# Mutations in a minibinder against RNA 2',3'-cyclic phosphodiesterase

The target was RNA 2',3'-cyclic phosphodiesterase from Bacillaceae.

Target sequence: MSDDAHYFIGIPIQEEYREWLVKWQETLKSFVDYRKWVHQNDFHITLRFLGGVPPEKLDRIKEELDSIKGTPLHLKVNGLNFFGKEDQPRVMYAEIERDEKILEFKTEIDEHLSALDIEREKRPYRPHITLAKKWAKGKLHLSKEALEHKIEGQKIFNLDVHQFNLYRVHPDREQKYHIIESYDLK

Starting binder sequence: MALISESERRTVRNIAAFAARWVKNSGASREDGIRMGYALLQKAFKALNSAEREEAYDLFEDELDRLLAQ

Computed backbone of the complex, before any changes:
Amino acid sequence: MSDDAHYFIGIPIQEEYREWLVKWQETLKSFVDYRKWVHQNDFHITLRFLGGVPPEKLDRIKEELDSIKGTPLHLKVNGLNFFGKEDQPRVMYAEIERDEKILEFKTEIDEHLSALDIEREKRPYRPHITLAKKWAKGKLHLSKEALEHKIEGQKIFNLDVHQFNLYRVHPDREQKYHIIESYDLK
Amino acid sequence: MALISESERRTVRNIAAFAARWVKNSGASREDGIRMGYALLQKAFKALNSAEREEAYDLFEDELDRLLAQ
Repeated sequence: MSDDAHYFIGIPIQEEYREWLVKWQETLKSFVDYRKWVHQNDFHITLRFLGGVPPEKLDRIKEELDSIKGTPLHLKVNGLNFFGKEDQPRVMYAEIERDEKILEFKTEIDEHLSALDIEREKRPYRPHITLAKKWAKGKLHLSKEALEHKIEGQKIFNLDVHQFNLYRVHPDREQKYHIIESYDLK
Repeated sequence: MALISESERRTVRNIAAFAARWVKNSGASREDGIRMGYALLQKAFKALNSAEREEAYDLFEDELDRLLAQ
């Protein structure tokens, strides 16, 4: 069977913003019922999931990513949202306000990868920062707005994005995502 | 929201069953079973976006763990 390592391309969250997101997690744990809470060093915005990649193709991917001449992004995180059932949502995430520059950047990444016969993603891209996943047993009784009111401190903040990373996935570790290479946005 | 279909969920469960049998029969580790399942999911689901892929992988891990505990 295939034993290729798994990778994705993503935007790291700087340490000061990670500390705010950890405070969100700590506050929200009393009101939601998730089995998996994202480790603070694993917070990210996914740009492209690559899946299993043979070593020779990985080198070619690194070359394509290194050739990208993107400019810094300025994103706004604004509150919470959910994927899944309303009363048992599988994913809770920090919502990123729509931003045309990240959408264009995602398209540029897909264009570079298409040169390596990696098909473009067909469904809409939805940038977000996952906080928790895998709903356990109970039911969510609070609205999104009520949960947001529980967050003390910063509920809205700006992310300045000056780099993106190639990550390797280590599914059995507490911290699952290991940075293989970083690329600067100028 | 970005939920995978019932057909996609069935595929996830079938892949988990295959990986669980392989782990039990070969003596492979859970980590090896996870890597096998991820590879099979990647081949099965080329059209999913990142959120949908995350859901599929999470469902696969849950089902694999359930089957390995039997």

All structures and outcomes were computed rather than measured, with each effect judged by comparing predicted interfaces.

(1) The first mutant carried Met36→Ile, Ala39→Leu and Glu54→Asp. In the starting binder, Met36 touched target Met1, Ala39 grazed target Ser2 and His6, and Glu54 formed a salt bridge with target Lys133. The set was predicted to be severely damaging. No reliable complex emerged, perhaps because aspartate fell short of the lysine or leucine crowded its neighbours.

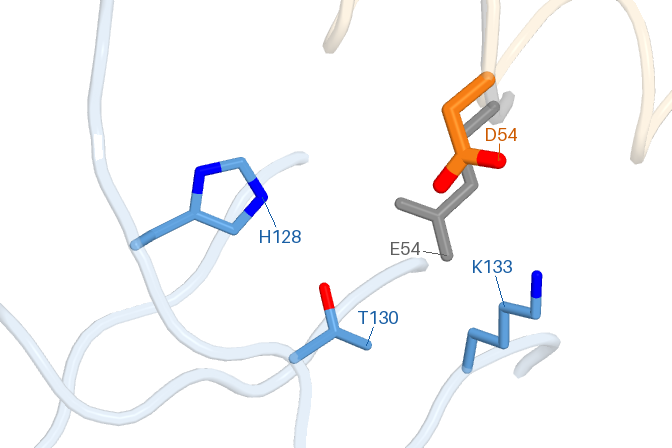
Glu54→Asp near target His128, Thr130 and Lys133, with the old side chain gray, the new one orange and target residues blue. Here and below, any dashes link polar atoms that lie close in one sampled model; the text counts only contacts that most of the models share.

(2) Glu8→Gly, Ile34→Ala and Ser50→Thr altered, respectively, a salt bridge to target Arg123, packing against target Pro171, and faint contact with target Thr46, Phe49 and Glu121. Severe damage was predicted relative to the start. The binder could not be placed with confidence; trimming interface side chains and putting flexible glycine in a helix were plausible causes.

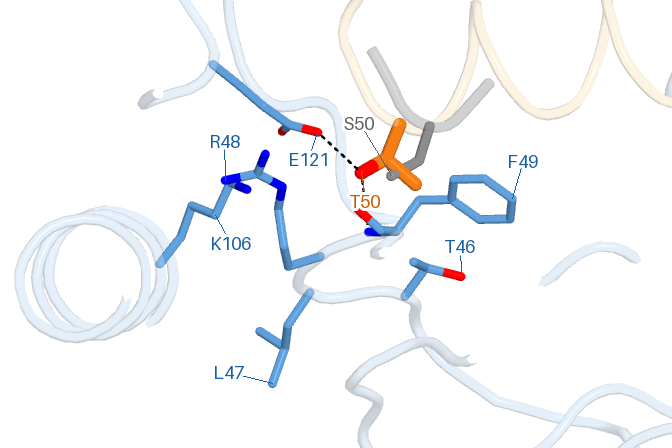
Ser50→Thr beside target Thr46, Phe49 and Glu121.

(3) Tyr38→Trp and Ala51→Ile enlarged a residue resting on target His6 and Pro171 and another just reaching target His128. The pair was predicted to be tolerated, and the start remained the running best. Trp38 added target Val169, Ile51 met target Phe83 and His128, and binder Met36 lost target Met1. The extra packing brought no evident gain.

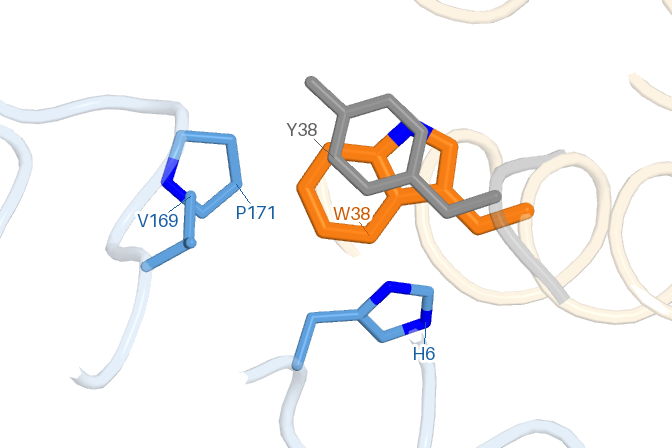
Tyr38→Trp with target His6, Val169 and Pro171.

(4) Tyr38→Glu replaced the ring lying against target His6 and Pro171, while Ser50→Glu replaced the serine skimming target Thr46, Phe49 and Glu121. Predictions made this mutant highly damaging, with no dependable binding arrangement. Charge probably suited these partly nonpolar sites poorly, and target Glu121 may have repelled binder Glu50.

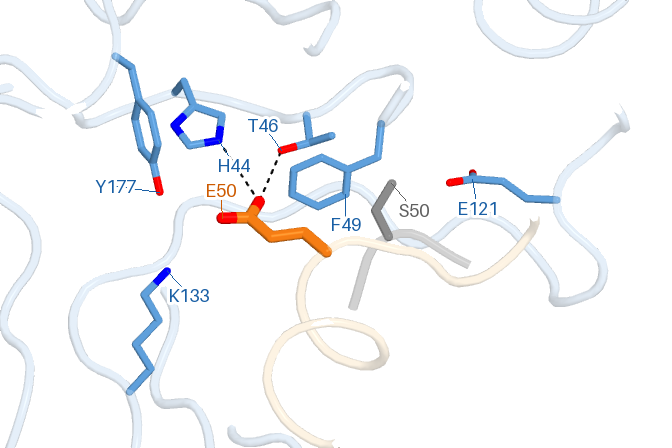
Ser50→Glu among target Thr46, Phe49, Glu121 and Lys133.

(5) Arg35→Gln, Ala51→Ile and Glu54→Phe came together. Binder Arg35 and Ala51 had brushed target Ser2 and His128, respectively, and Glu54 had paired with target Lys133. This mutant was predicted to be advantageous and became the running best. Phe54 nestled against target Phe8, Thr46, Phe49 and Tyr177, and Ile51 against target Phe83 and His128. Gln35 touched target Asp3 and hydrogen-bonded to the target backbone at Ser2 and Asp4, while binder Tyr57 gained target His6. Matching a ring to an aromatic patch likely helped, though no mutation was tested alone.

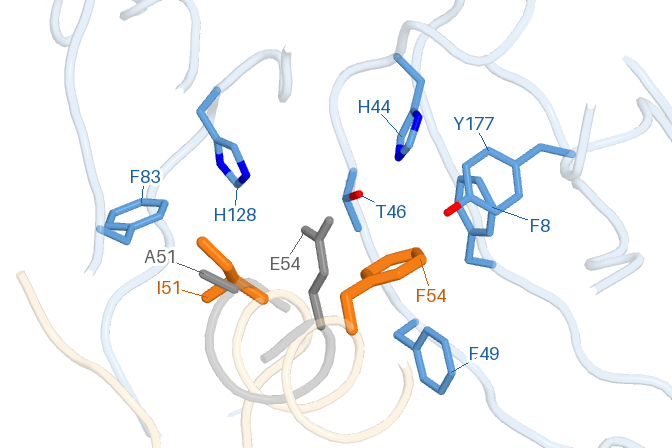
Glu54→Phe and Ala51→Ile with target Phe8, Thr46, Phe49, Phe83, His128 and Tyr177.

(6) Glu8→Ala, Phe54→Val and Glu55→Lys changed the salt-bridge partner of target Arg123, the ring in the aromatic patch, and the salt-bridge partner of target Arg90. The predicted effect was severely damaging. No credible complex formed. Valine was probably too small for the patch, and lysine would have faced a like charge.

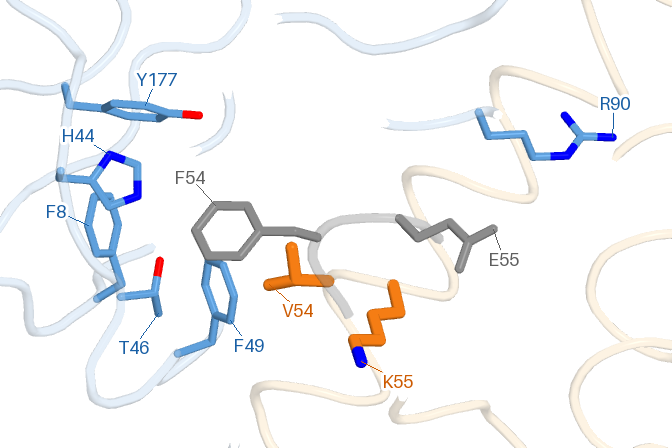
Phe54→Val and Glu55→Lys with target Phe8, Phe49, Arg90 and Tyr177.

(7) Met1→Glu replaced a residue lying on target Phe83 and Arg126, and Arg9→Asp reversed a positive charge near target Arg90. The combination was predicted to be tolerated but was not kept. Glu1 made a backbone-to-backbone hydrogen bond with target Gly84, Asp9 found no lasting partner, and binder Gln35 lost target Asp3 and Asp4. Gains and losses may have cancelled.

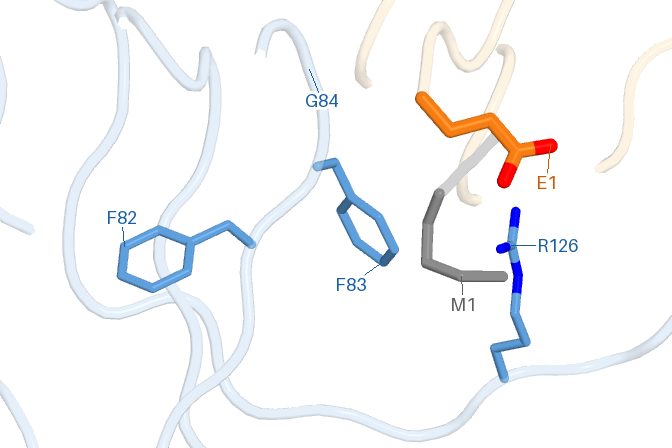
Met1→Glu near target Phe83, Gly84 and Arg126.

(8) Leu48→Phe and Asn49→His altered a binder loop beside target Glu121 and Arg123. Leu48 had touched them lightly, whereas Asn49 had packed against them and hydrogen-bonded to the backbone of target Pro124. This pair was predicted to be damaging. Phe48 only grazed target Glu121, and His49 kept the packing without the hydrogen bond. That loss, along with the broken salt bridge from binder Glu8 to target Arg123, may explain the decline.

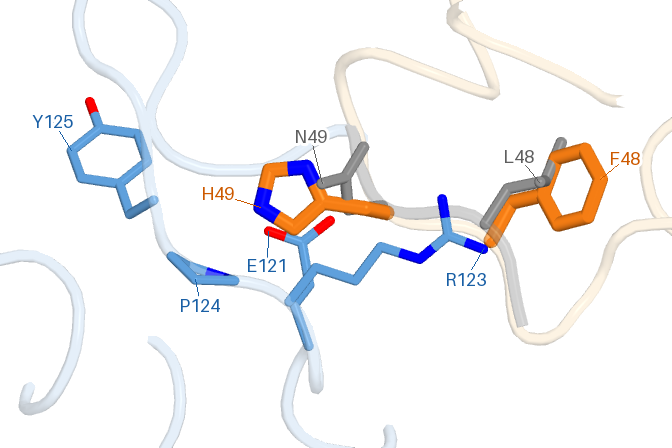
Asn49→His and Leu48→Phe beside target Glu121, Arg123 and Pro124.

(9) Arg53→Gln changed a residue leaning on target Phe49, and Phe54→Glu removed the ring contacting target Phe8, Thr46, Phe49 and Tyr177. A damaging effect was predicted. Gln53 retained its contact, but Glu54 scarcely reached target Lys133 and Tyr177. Binder Ile34 and Gln35 also lost contacts, while binder Trp22 gained target Met1. Vacating the aromatic patch was the likeliest cost.

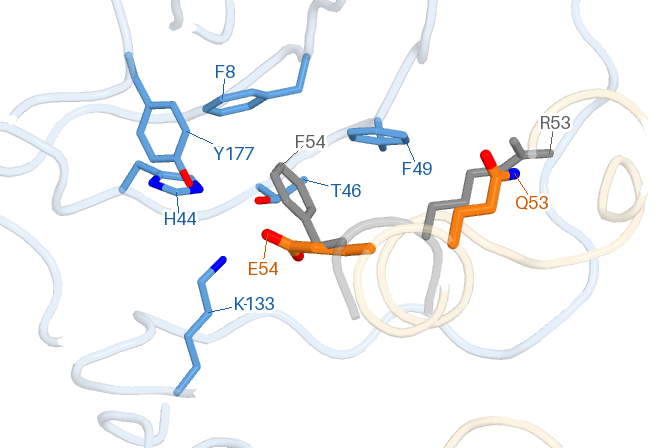
Phe54→Glu and Arg53→Gln with target Phe8, Phe49, Lys133 and Tyr177.

(10) Asp58→Trp and Asp62→Tyr replaced acids that formed salt bridges, the former with target Lys133 and the latter with target Arg35 and Lys134. The exchange was predicted to be highly damaging, leaving the binder's placement uncertain. Bulky, neutral rings presumably could not substitute for charge pairing on this basic surface.

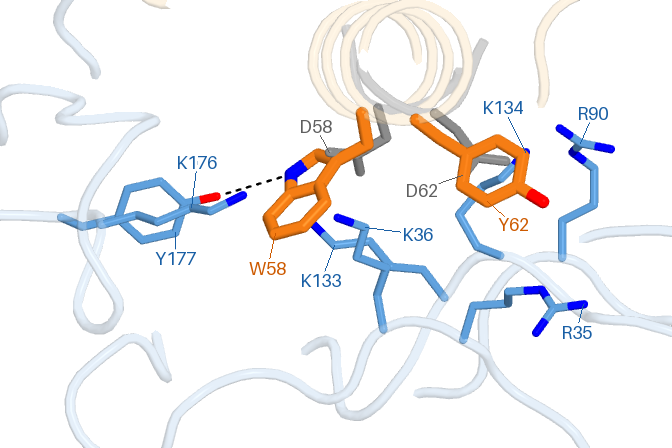
Asp58→Trp and Asp62→Tyr facing target Arg35, Arg90, Lys133 and Lys134.

(11) Arg9→Asp and Leu59→Asp both concerned target Arg90, which the arginine had approached and the leucine had packed against. Together they were predicted to be damaging. Both aspartates paired with target Arg90, and Asp59 also with target Lys134. However, binder Asp58 traded its bridge to target Lys133 for target Lys36 and Lys176, and binder Gln35 lost contacts. The new salt bridges apparently did not repay this rearrangement and the loss of leucine.

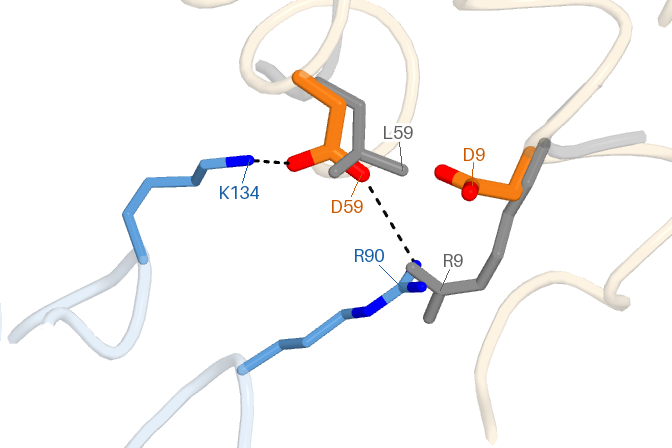
Leu59→Asp and Arg9→Asp near target Arg90 and Lys134.

(12) Met36→Lys changed a residue by then lacking a stable target contact, and Arg53→Lys one resting on target Phe49. Predicted to be advantageous, this mutant became the running best. Lys36 had no steady partner, and Lys53 stayed on target Phe49, close to the like charge of target Arg48. Binder Glu8 lost its salt bridge, and binder Gln35 lost target Asp3. These contacts did not explain the gain.

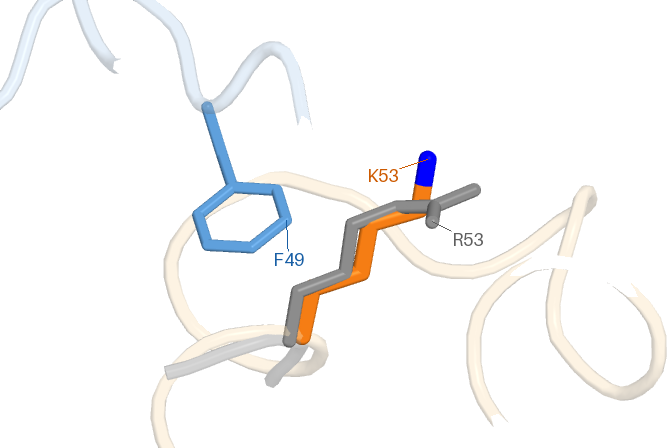
Arg53→Lys against target Phe49.

(13) Glu8→Arg and Glu52→Trp followed. Binder Glu8 now had no persistent partner, whereas Glu52 both packed and formed a salt bridge with target Arg123. The mutant was predicted to be severely damaging and gave no trustworthy complex. Removing acids and adding positive charge near that arginine probably contributed.

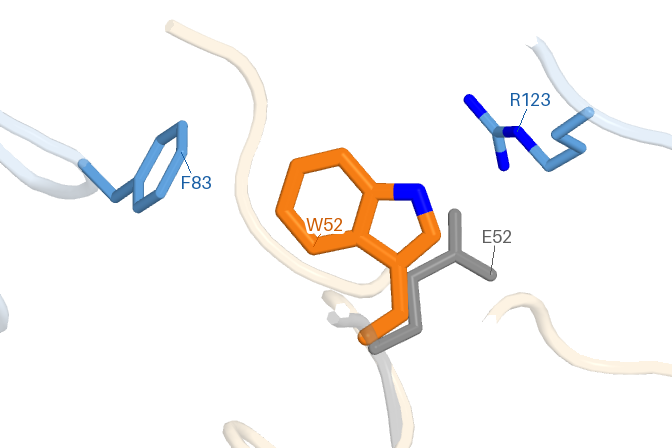
Glu52→Trp with target Phe83 and Arg123.

(14) Glu8→Tyr changed the same unengaged glutamate, and Lys53→Arg reverted the residue beside target Phe49 and Arg48. Damage was predicted. Tyr8 made no stable contact and Arg53 kept the lysine's neighbours, so the cause was unclear. Together with mutant 12, this hinted at a preference for lysine at position 53.

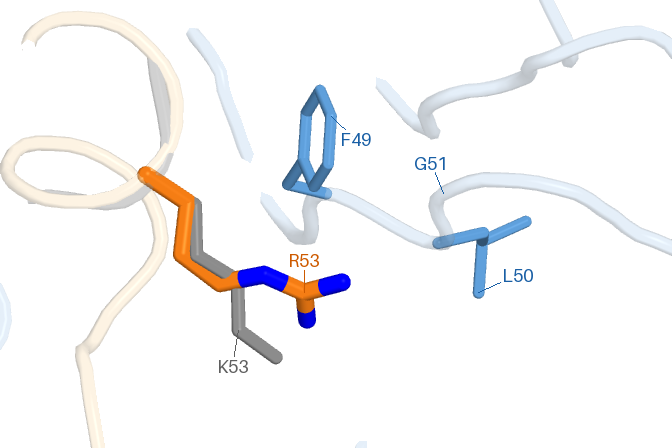
Lys53→Arg beside target Phe49, Leu50 and Gly51.

(15) Glu31→Leu replaced an acid pressed against target Asp172, and Tyr38→Trp enlarged the ring on target His6 and Pro171. The pair was predicted to be advantageous and was carried forward. Leu31 lay against target Pro171 and Asp172, and Trp38 added target Val169. Since tryptophan had brought no net gain in mutant 3, relief of charge repulsion seemed the likelier cause, although the backgrounds differed.

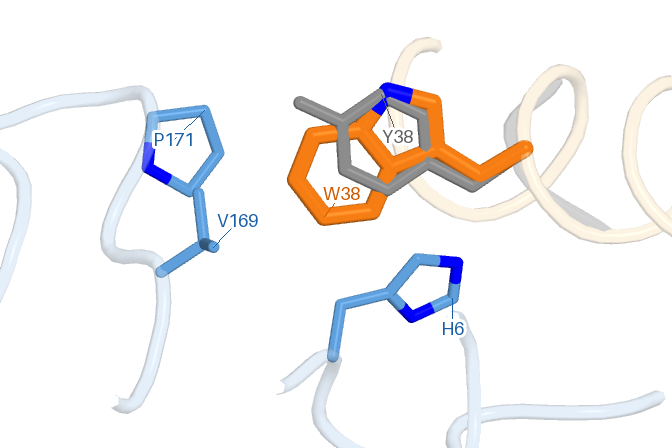
Tyr38→Trp among target His6, Val169 and Pro171.

(16) Val12→Ile changed a residue with no steady target contact, and Asn49→Asp one that touched target Glu121 and Arg123 and hydrogen-bonded to the backbone of target Pro124. An advantageous effect was predicted, and both were kept. Ile12 remained unengaged, while Asp49 stayed against target Glu121 and formed a salt bridge with target Arg126, which binder Ile51 now also touched. The new charge pair plausibly outweighed the lost hydrogen bond.

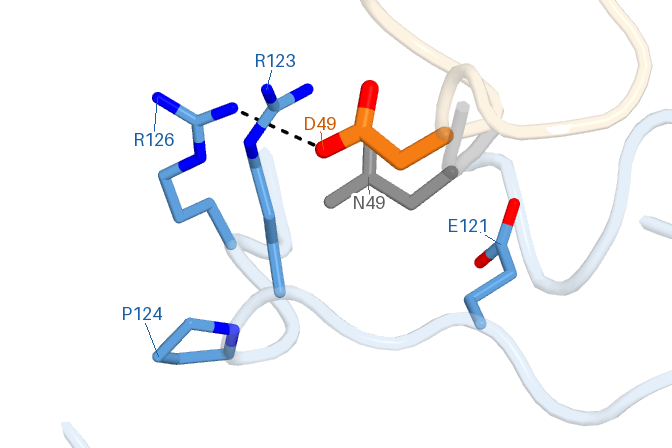
Asn49→Asp with target Glu121, Arg123, Pro124 and Arg126.

Mutant 16 was the overall best, predicted to be far better than the start and to form a confidently modelled interface. It carried Val12→Ile, Glu31→Leu, Arg35→Gln, Met36→Lys, Tyr38→Trp, Asn49→Asp, Ala51→Ile, Arg53→Lys and Glu54→Phe.

Final binder sequence: MALISESERRTIRNIAAFAARWVKNSGASRLDGIQKGWALLQKAFKALDSIEKFEAYDLFEDELDRLLAQ

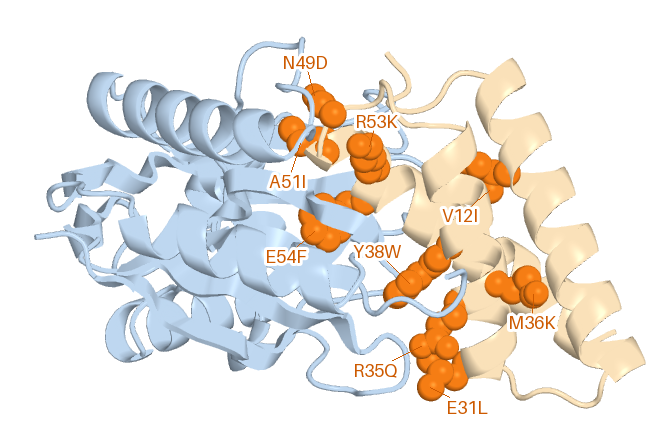
The final complex, with the target pale blue, the binder pale orange and side chains differing from the start as orange spheres.

Although mutations always came in groups, the predictions favored a nonpolar centre flanked by acids. The centre had an aromatic ring at binder position 54 against target Phe8, Thr46 and Phe49, supported by binder Tyr57 and by isoleucine at 51 against target Phe83 and His128. Around target Pro171, they favored nonpolar binder residues at 31 and 34 and an aromatic at 38. Acids suited binder positions 49, 52, 55, 58 and 62, facing target Arg126, Arg123, Arg90, Lys133 and Lys134, respectively. The best design also kept a small hydrogen-bonding serine at 50 and had lysine at 53.

The predictions disfavored mutants with small or acidic residues at binder position 54, glutamate at 38 and 50, or rings or lysine replacing the paired acids. Extra salt bridges did not guarantee improvement. Every mutant that replaced binder Glu8 was also predicted to be damaging, although that residue's own role remained unresolved.